A serine at the start of a helix marks this site on acyl carrier protein from Eubacteriales: in this family, it bears the arm that holds growing fatty acids. The binder is a nanobody, numbered sequentially along its chain and not by an antibody scheme. All structures and outcomes here are computed, and none has been tested by experiment.

Target: MDERKLLEIIAEFTNYDADQLEPDMHFVDDLGIDSLDLAQIILSAESEFDVELEEEVADGIETVGDAIELLKAKLEEQE

Starting nanobody and first parent sequence: QVQLVESGGGLVQPGGSLRLSCAASGSSVRIRFFGWYRQAPGEQRESVASMLSPAYPDYADSVKGRFTISRDNAKNTVALQMNSLKPEDTAVYYCHALTLAGGEIYHYWGQGTQVTVSS

The predicted pose of the binder on its target:
């Protein structure tokens, strides 16, 4: 899984470069990412990584690290 | 090809309630995100409530505790229950939806429904 590509997707909705994103950063409080931005990040990740994420699977995403772990888990299920 | 149609707007007294509904039609592609936005005269359109998932509704601070978003995926509808309405809630309310098709994200907006809160 190319974790860097996910970070690039997230960074497009922030004022940060991908290499400035840290796993403990919160989407809302640290990055200014609202629910619409997060929905677009999820859909972009689905397109990039050729996965399907259910809305309920997104329930626990608060940080960059949460998004990374969710994507990792989903890709492992498809192997 | 998705069409969004809002309903339920109207004139109401302060402290009253309204329920907005938004129906999506015209495409077999699943709606991946619903949100409600509003725009008052002379203001920018602002997010009111959205639902990334049923467990995580999101609300603007100005409406928390008064508004409730709900979604019926079987009917491809989203609703906004608005209680304890105030004059500052007066605006045109818009339904917003996202789809993913062929690797592309598509945005859809309804034409809006007027909500007027006046004594």
């Amino acid at each position: 899984m190319d974790e860097r590509k996910l970070l690039e997707i997230i960074a497009e909705f922030t004022n940060y470069d991908a290499d400035q994103l840290e796993p403990d950063m919160h989407f809302v409080d640290d990055l200014g990412i609202d629910s619409l931005d997060l929905a677009q990040i999820i859909l972009s990740a689905e397109s990039e990584f050729d996965v399907e994420l259910e809305e309920e699977v997104a329930d626990g995403i608060e940080t960059v690290g949460d998004a990374i772990e969710l994507l990792k888990a989903k890709l492992e299920e498809q192997e | 090809q998705v069409q969004l149609v809002e309903s339920g707007g109207g004139l109401v007294q302060p402290g009253g309630s309204l329920r907005l509904s938004c129906a999506a039609s015209g495409s077999s592609v699943r709606i991946r995100f619903f949100g409600w936005y509003r725009q008052a005269p002379g203001e920018q359109r602002e997010s009111v409530a959205s639902m990334l998932s049923p467990a995580y509704p999101d609300y603007a601070d100005s409406v928390k505790g008064r508004f409730t978003i709900s979604r019926d995926n079987a009917k491809n509808t989203v609703a906004l229950q608005m209680n304890s309405l105030k004059p500052e809630d007066t605006a045109v309310y818009y339904c917003h939806a996202l789809t993913l098709a062929g690797g592309e994200i598509y945005h859809y907006w309804g034409q809006g429904t007027q909500v007027t809160v006046s004594s």

Problem: What does Y56W do in the binder's CDR2?

Solution: Predicted affinity holds steady, and the parent sequence stays. Tyrosine rests on target G60, while tryptophan packs against and hydrogen-bonds to target D59, apparently an even trade.

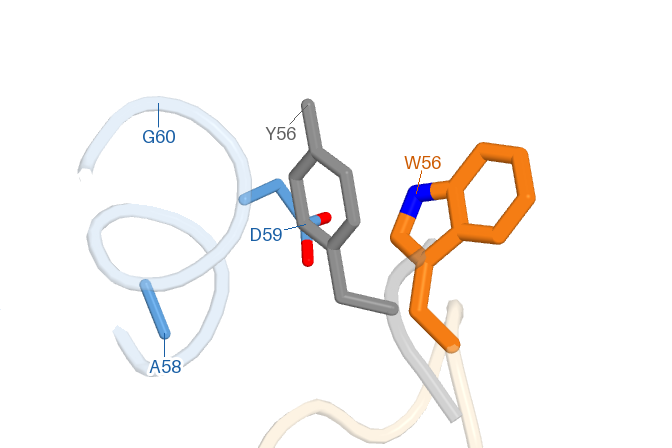
Y56W near target A58, D59 and G60, with the old side chain gray, the new one orange and target residues blue. Each close-up shows one of several predicted models, with close polar atoms joined by dashes; the description keeps to bonds found in a majority of the models.

Problem: How does R32V in CDR1 fare with H107E in CDR3?

Solution: Predicted affinity falls sharply, and the design cannot be placed reliably. In the parent sequence, R32 lies on target L43 and forms a salt bridge with E46, while H107 hydrogen-bonds to target Q40. Losing a positive charge and adding a negative one probably suits this acidic target poorly.

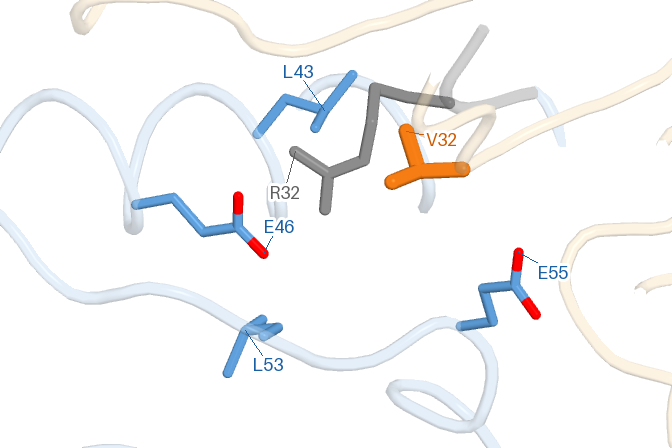
R32V near target L43, E46, L53 and E55.

Problem: What follows from I31R in CDR1 plus Y56Q?

Solution: Predicted binding is weaker. R31 gains a salt bridge to target E46 where isoleucine had no steady contact, but Q56 only grazes target D59. Losing the ring that lay on target G60 may outweigh the gain.

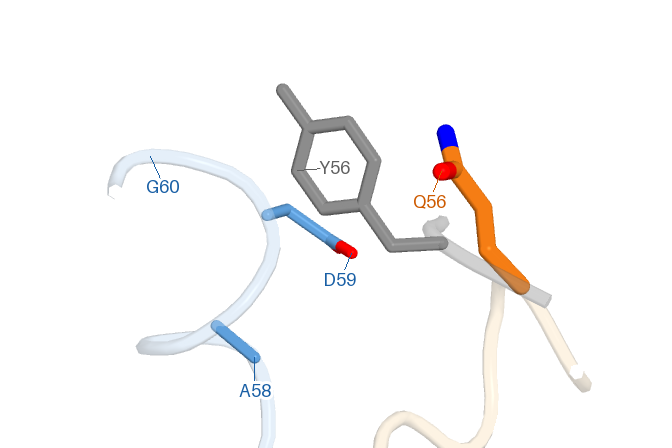
Y56Q near target A58, D59 and G60.

Problem: What happens with F33L in CDR1 and L98K in CDR3?

Solution: Predicted binding is much weaker, with no dependable pose. F33 had covered target S35, L36 and A39, and L98 target L36 and L43. A charged lysine among leucines is a plausible cause, though the substitutions are not separated here.

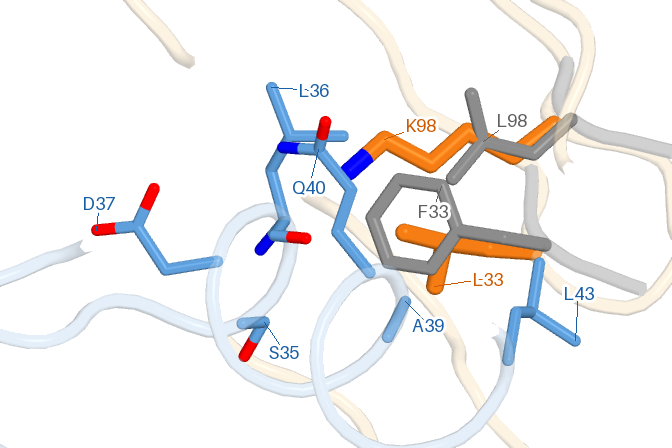
L98K and F33L, laid onto the earlier pose, near target S35, L36, A39 and L43.

Problem: What if CDR3 takes L98M and I105W?

Solution: Predicted affinity drops steeply, and the pose is uncertain. Both original residues touch target L43, and I105 also meets Q40. The replacements are still hydrophobic, so shape may be the difficulty.

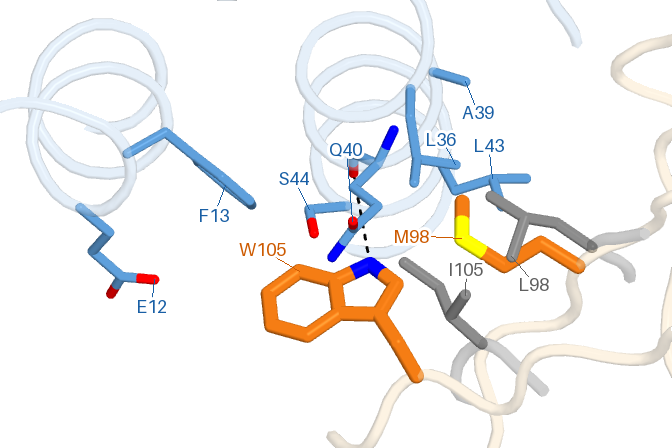
I105W and L98M near target L36, Q40 and L43.

Problem: How do R30L in CDR1 and G103L in CDR3 perform?

Solution: Predicted affinity falls. Salt bridges from R30 to target E52 and E54 vanish, and G103's backbone hydrogen bond to target S47 gives way to a glancing touch. Neither leucine appears to replace what is lost.

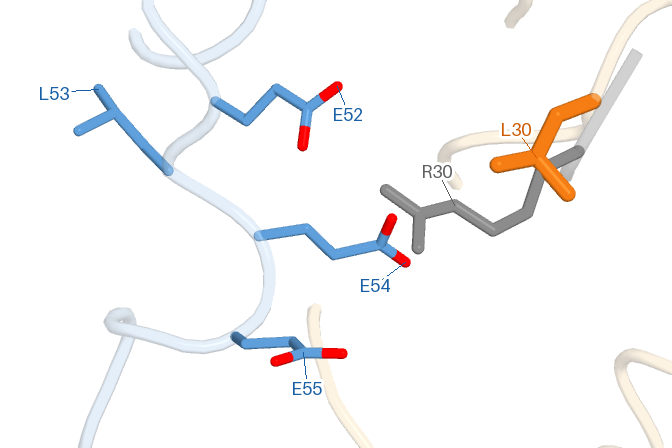
R30L near target E52, L53, E54 and E55.

Problem: What comes of S53H and P54L in CDR2?

Solution: The design has weaker predicted binding. Neither original residue has a steady contact, whereas H53 packs against target E54 and V57 and L54 brushes target E54. These contacts do not explain the decline.

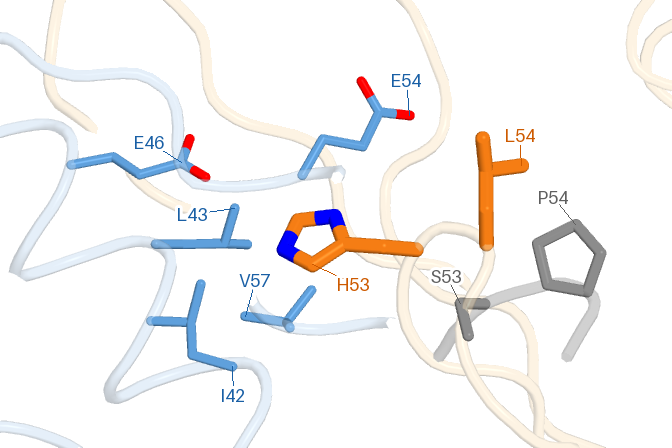
S53H and P54L near target E54 and V57, with the old binder laid onto the new pose.

Problem: What is the effect of R30P with H96W in CDR3?

Solution: Predicted affinity declines. Proline forfeits R30's salt bridges. W96 keeps histidine's contact with target L36 and adds A39, but binder F33 shifts from target S35 and L36 to I42 and L43, suggesting disturbed packing.

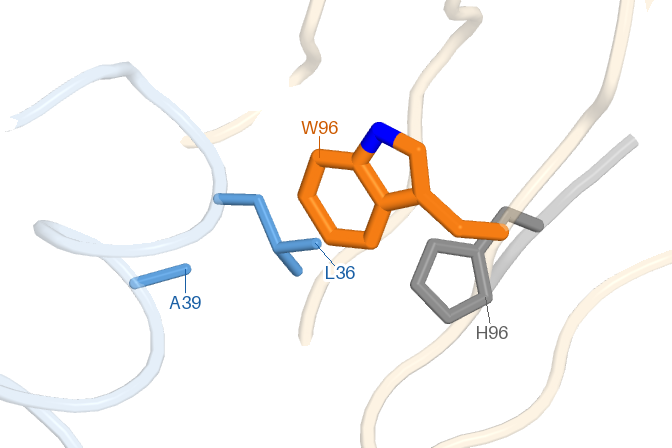
H96W near target L36 and A39.

Problem: How does CDR2 respond to A55K and P57I?

Solution: Predicted affinity rises, and this becomes the parent sequence. Unlike alanine, K55 reaches the target, hydrogen-bonding to the D59 backbone and forming a salt bridge with E62. Position 57 has no steady contact either way, but removing proline could reshape the loop, so either substitution may contribute.

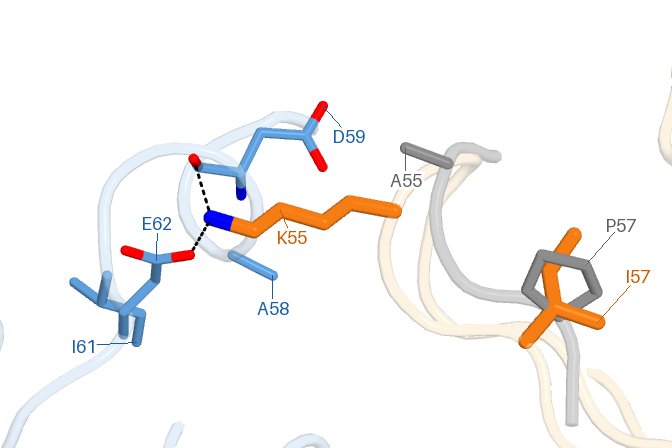
A55K and P57I near target D59 and E62, with the old binder laid onto the new pose.

Problem: What do L100V and G103Q do in CDR3?

Solution: Predicted binding weakens greatly. L100 lies against target E46 and S47, while the shorter valine meets L43 instead. Q103 keeps the backbone bond to target S47. Lost reach or lost glycine flexibility could be responsible.

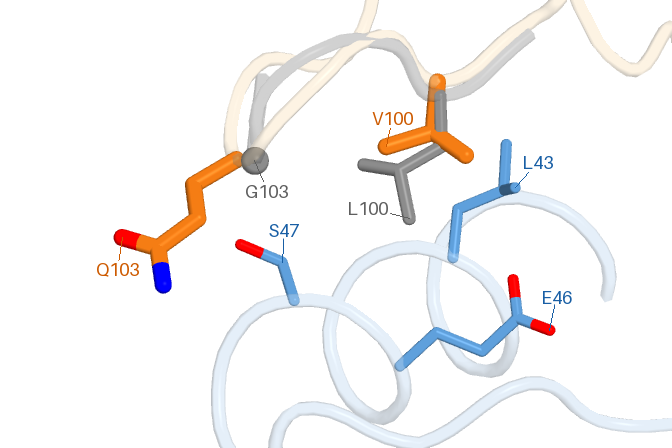
L100V and G103Q near target L43, E46 and S47.

Problem: What about L52Y in CDR2 with L98F?

Solution: There is a large fall in predicted affinity. Y52 trades target L38 for I42, F98 trades target Q40 for L36, and binder R32 loses its bond to the backbone of target E54. Rings may fit this helix less well than leucines.

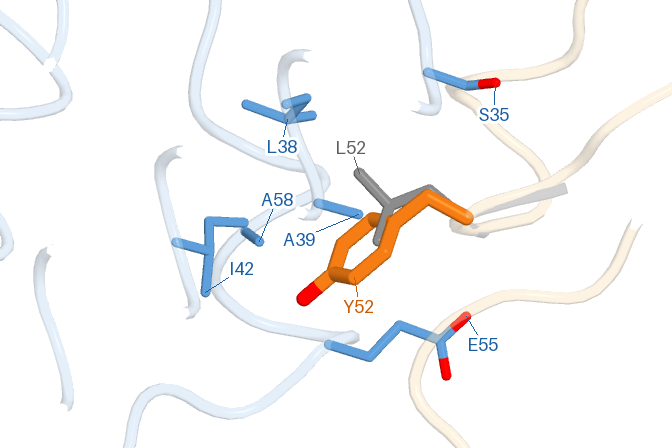
L52Y near target L38, A39, I42 and A58.

Problem: What does I31V do alone?

Solution: Predicted binding is essentially unchanged, and the parent sequence stays. Neither side chain makes steady contact with the target.

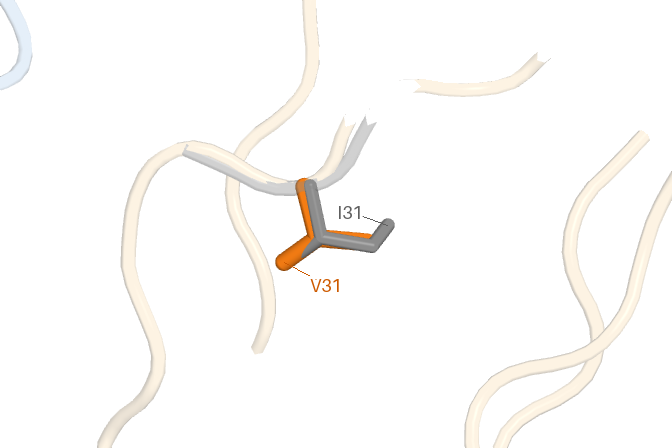
I31V, with no target residue close enough to draw.

Problem: And R30M alone?

Solution: Predicted affinity stays level, so the substitution is not kept. Salt bridges to target E46 and E52 give way to packing on E55, suggesting that this charge is dispensable here.

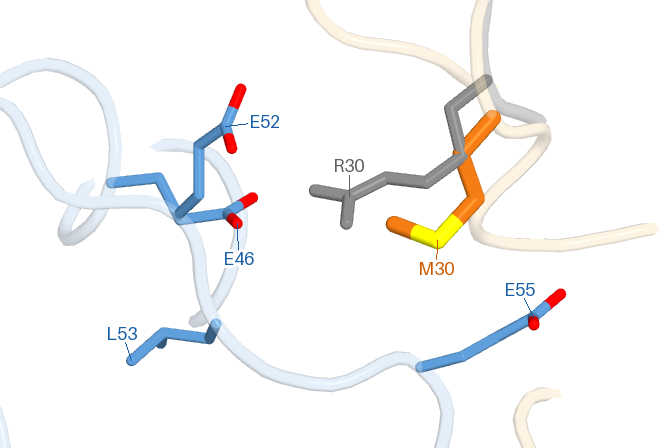
R30M near target E46, E52 and E55.

Problem: What does Y56W do in the current parent sequence?

Solution: Predicted binding is stronger, and the substitution is carried forward. Y56 now sits on target L38 and A58 and bonds to the I61 backbone. Tryptophan keeps these contacts, extends to target F27, V28, D34 and S35, and adds a bond to the A58 backbone. The same substitution was neutral earlier, so A55K and P57I have probably positioned the loop where a larger ring is useful.

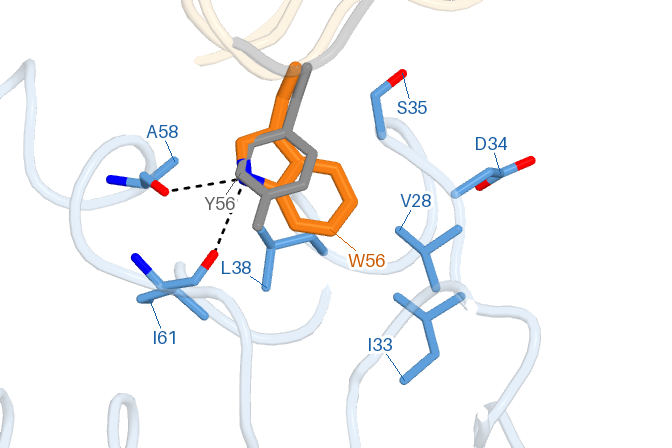
Y56W near target V28, D34, S35, L38, A58 and I61.

Problem: How does R32Y combine with S50E in CDR2?

Solution: Predicted affinity goes down. Y32 still lies on target L43, but the salt bridge to E46 becomes a hydrogen bond. E50 loses serine's bond to target S35 and brings negative charge near target D34. Both changes probably worsen the electrostatic match.

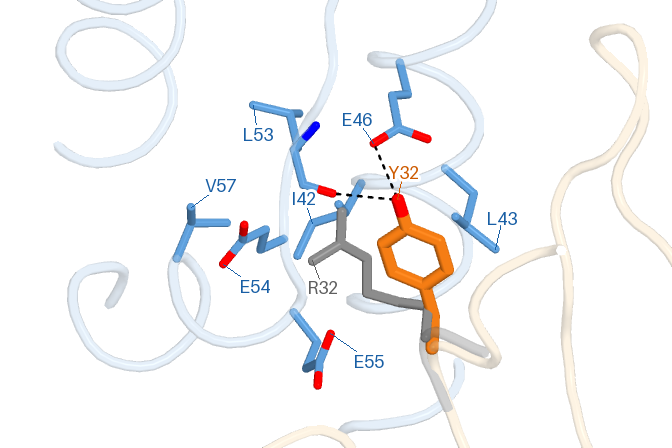
R32Y near target L43, E46, L53 and E54.

Problem: What results from F34W in CDR1 and P54K?

Solution: Predicted binding strengthens, giving a new parent sequence. Binder position 34 has no steady target contact, and position 54 only skims target D59, before and after. Direct contacts offer little explanation, though added positive charge or altered loop support might help.

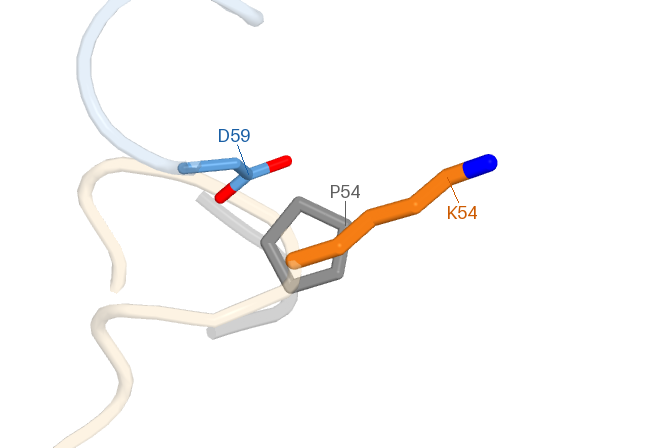
P54K near target D59.

Problem: What happens when CDR2 takes K55Q and D58L?

Solution: Predicted affinity falls a long way. Q55 retains lysine's contacts with target D59 but lacks its charge. Binder D58, despite lying near target D34, hydrogen-bonds to both the side chain and backbone of target S35, whereas leucine merely packs there. Those lost bonds are a likely contributor.

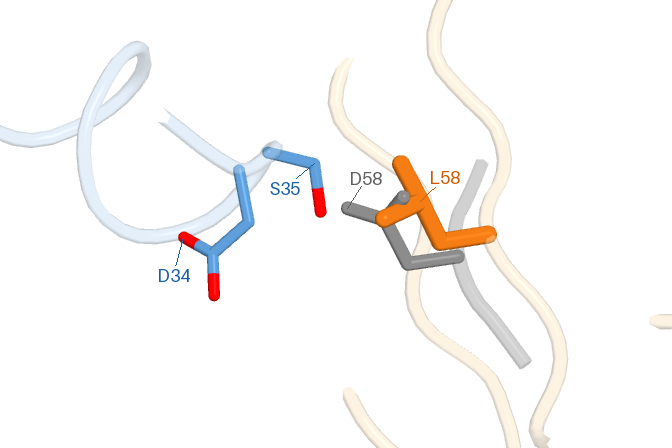
D58L near target D34 and S35.

Problem: What does K55R do?

Solution: Predicted binding is about the same, and lysine stays. Arginine preserves the charge, the packing and the backbone bond to target D59.

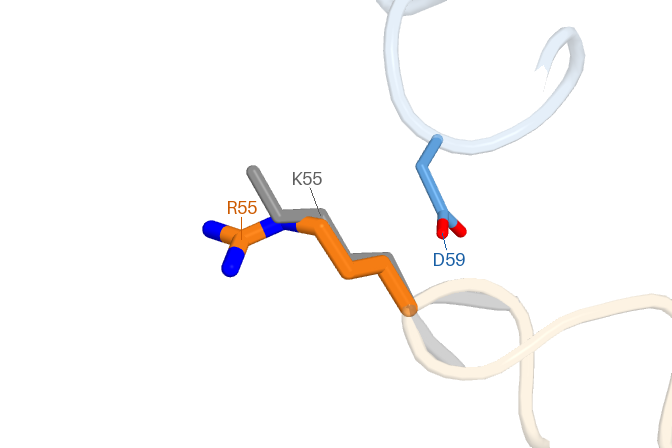
K55R near target D59.

Problem: How does F33L fare alone?

Solution: Predicted affinity hardly moves, and phenylalanine stays. Leucine covers the same target residues, S35, L36 and A39. This points toward L98K in the earlier pairing, although the parent sequence differed.

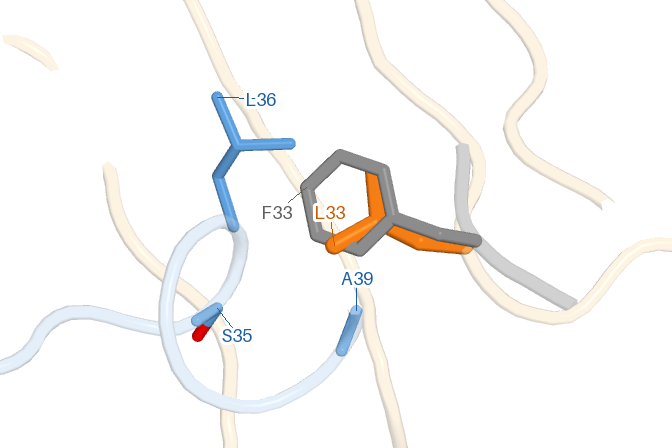
F33L near target S35, L36 and A39.

The best design carries F34W, P54K, A55K, Y56W and P57I. Its predicted binding is far stronger than at the start, and its interface is modelled with confidence.

Final sequence: QVQLVESGGGLVQPGGSLRLSCAASGSSVRIRFWGWYRQAPGEQRESVASMLSKKWIDYADSVKGRFTISRDNAKNTVALQMNSLKPEDTAVYYCHALTLAGGEIYHYWGQGTQVTVSS

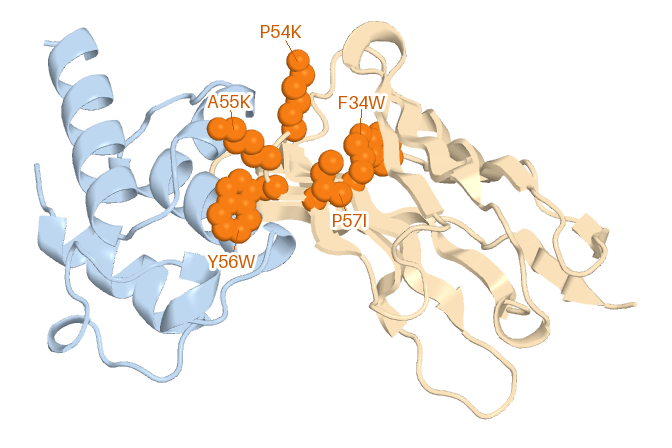
The final complex, target pale blue and binder pale orange, with side chains that differ from the start as orange spheres.

The predictions favor hydrophobic cover for target L36, L38, A39 and L43: leucines at binder positions 52, 98 and 100, isoleucine at 105, and phenylalanine or leucine at 33. With K55 and I57 in place, they favor tryptophan at 56, reaching target V28, L38 and A58. Around this core, they favor binder S50 and D58 hydrogen-bonding to target S35, R32 pairing with target E46, lysine or arginine at 55 beside target D59, and G103 against target S47. Binder positions 30 and 31 tolerate methionine and valine respectively.

The features to avoid are inferred from paired substitutions, so each is less certain: added acidic residues, charge or rings among the core leucines, bulk at 103 or 105, and loss of the hydrogen bonds to target S35.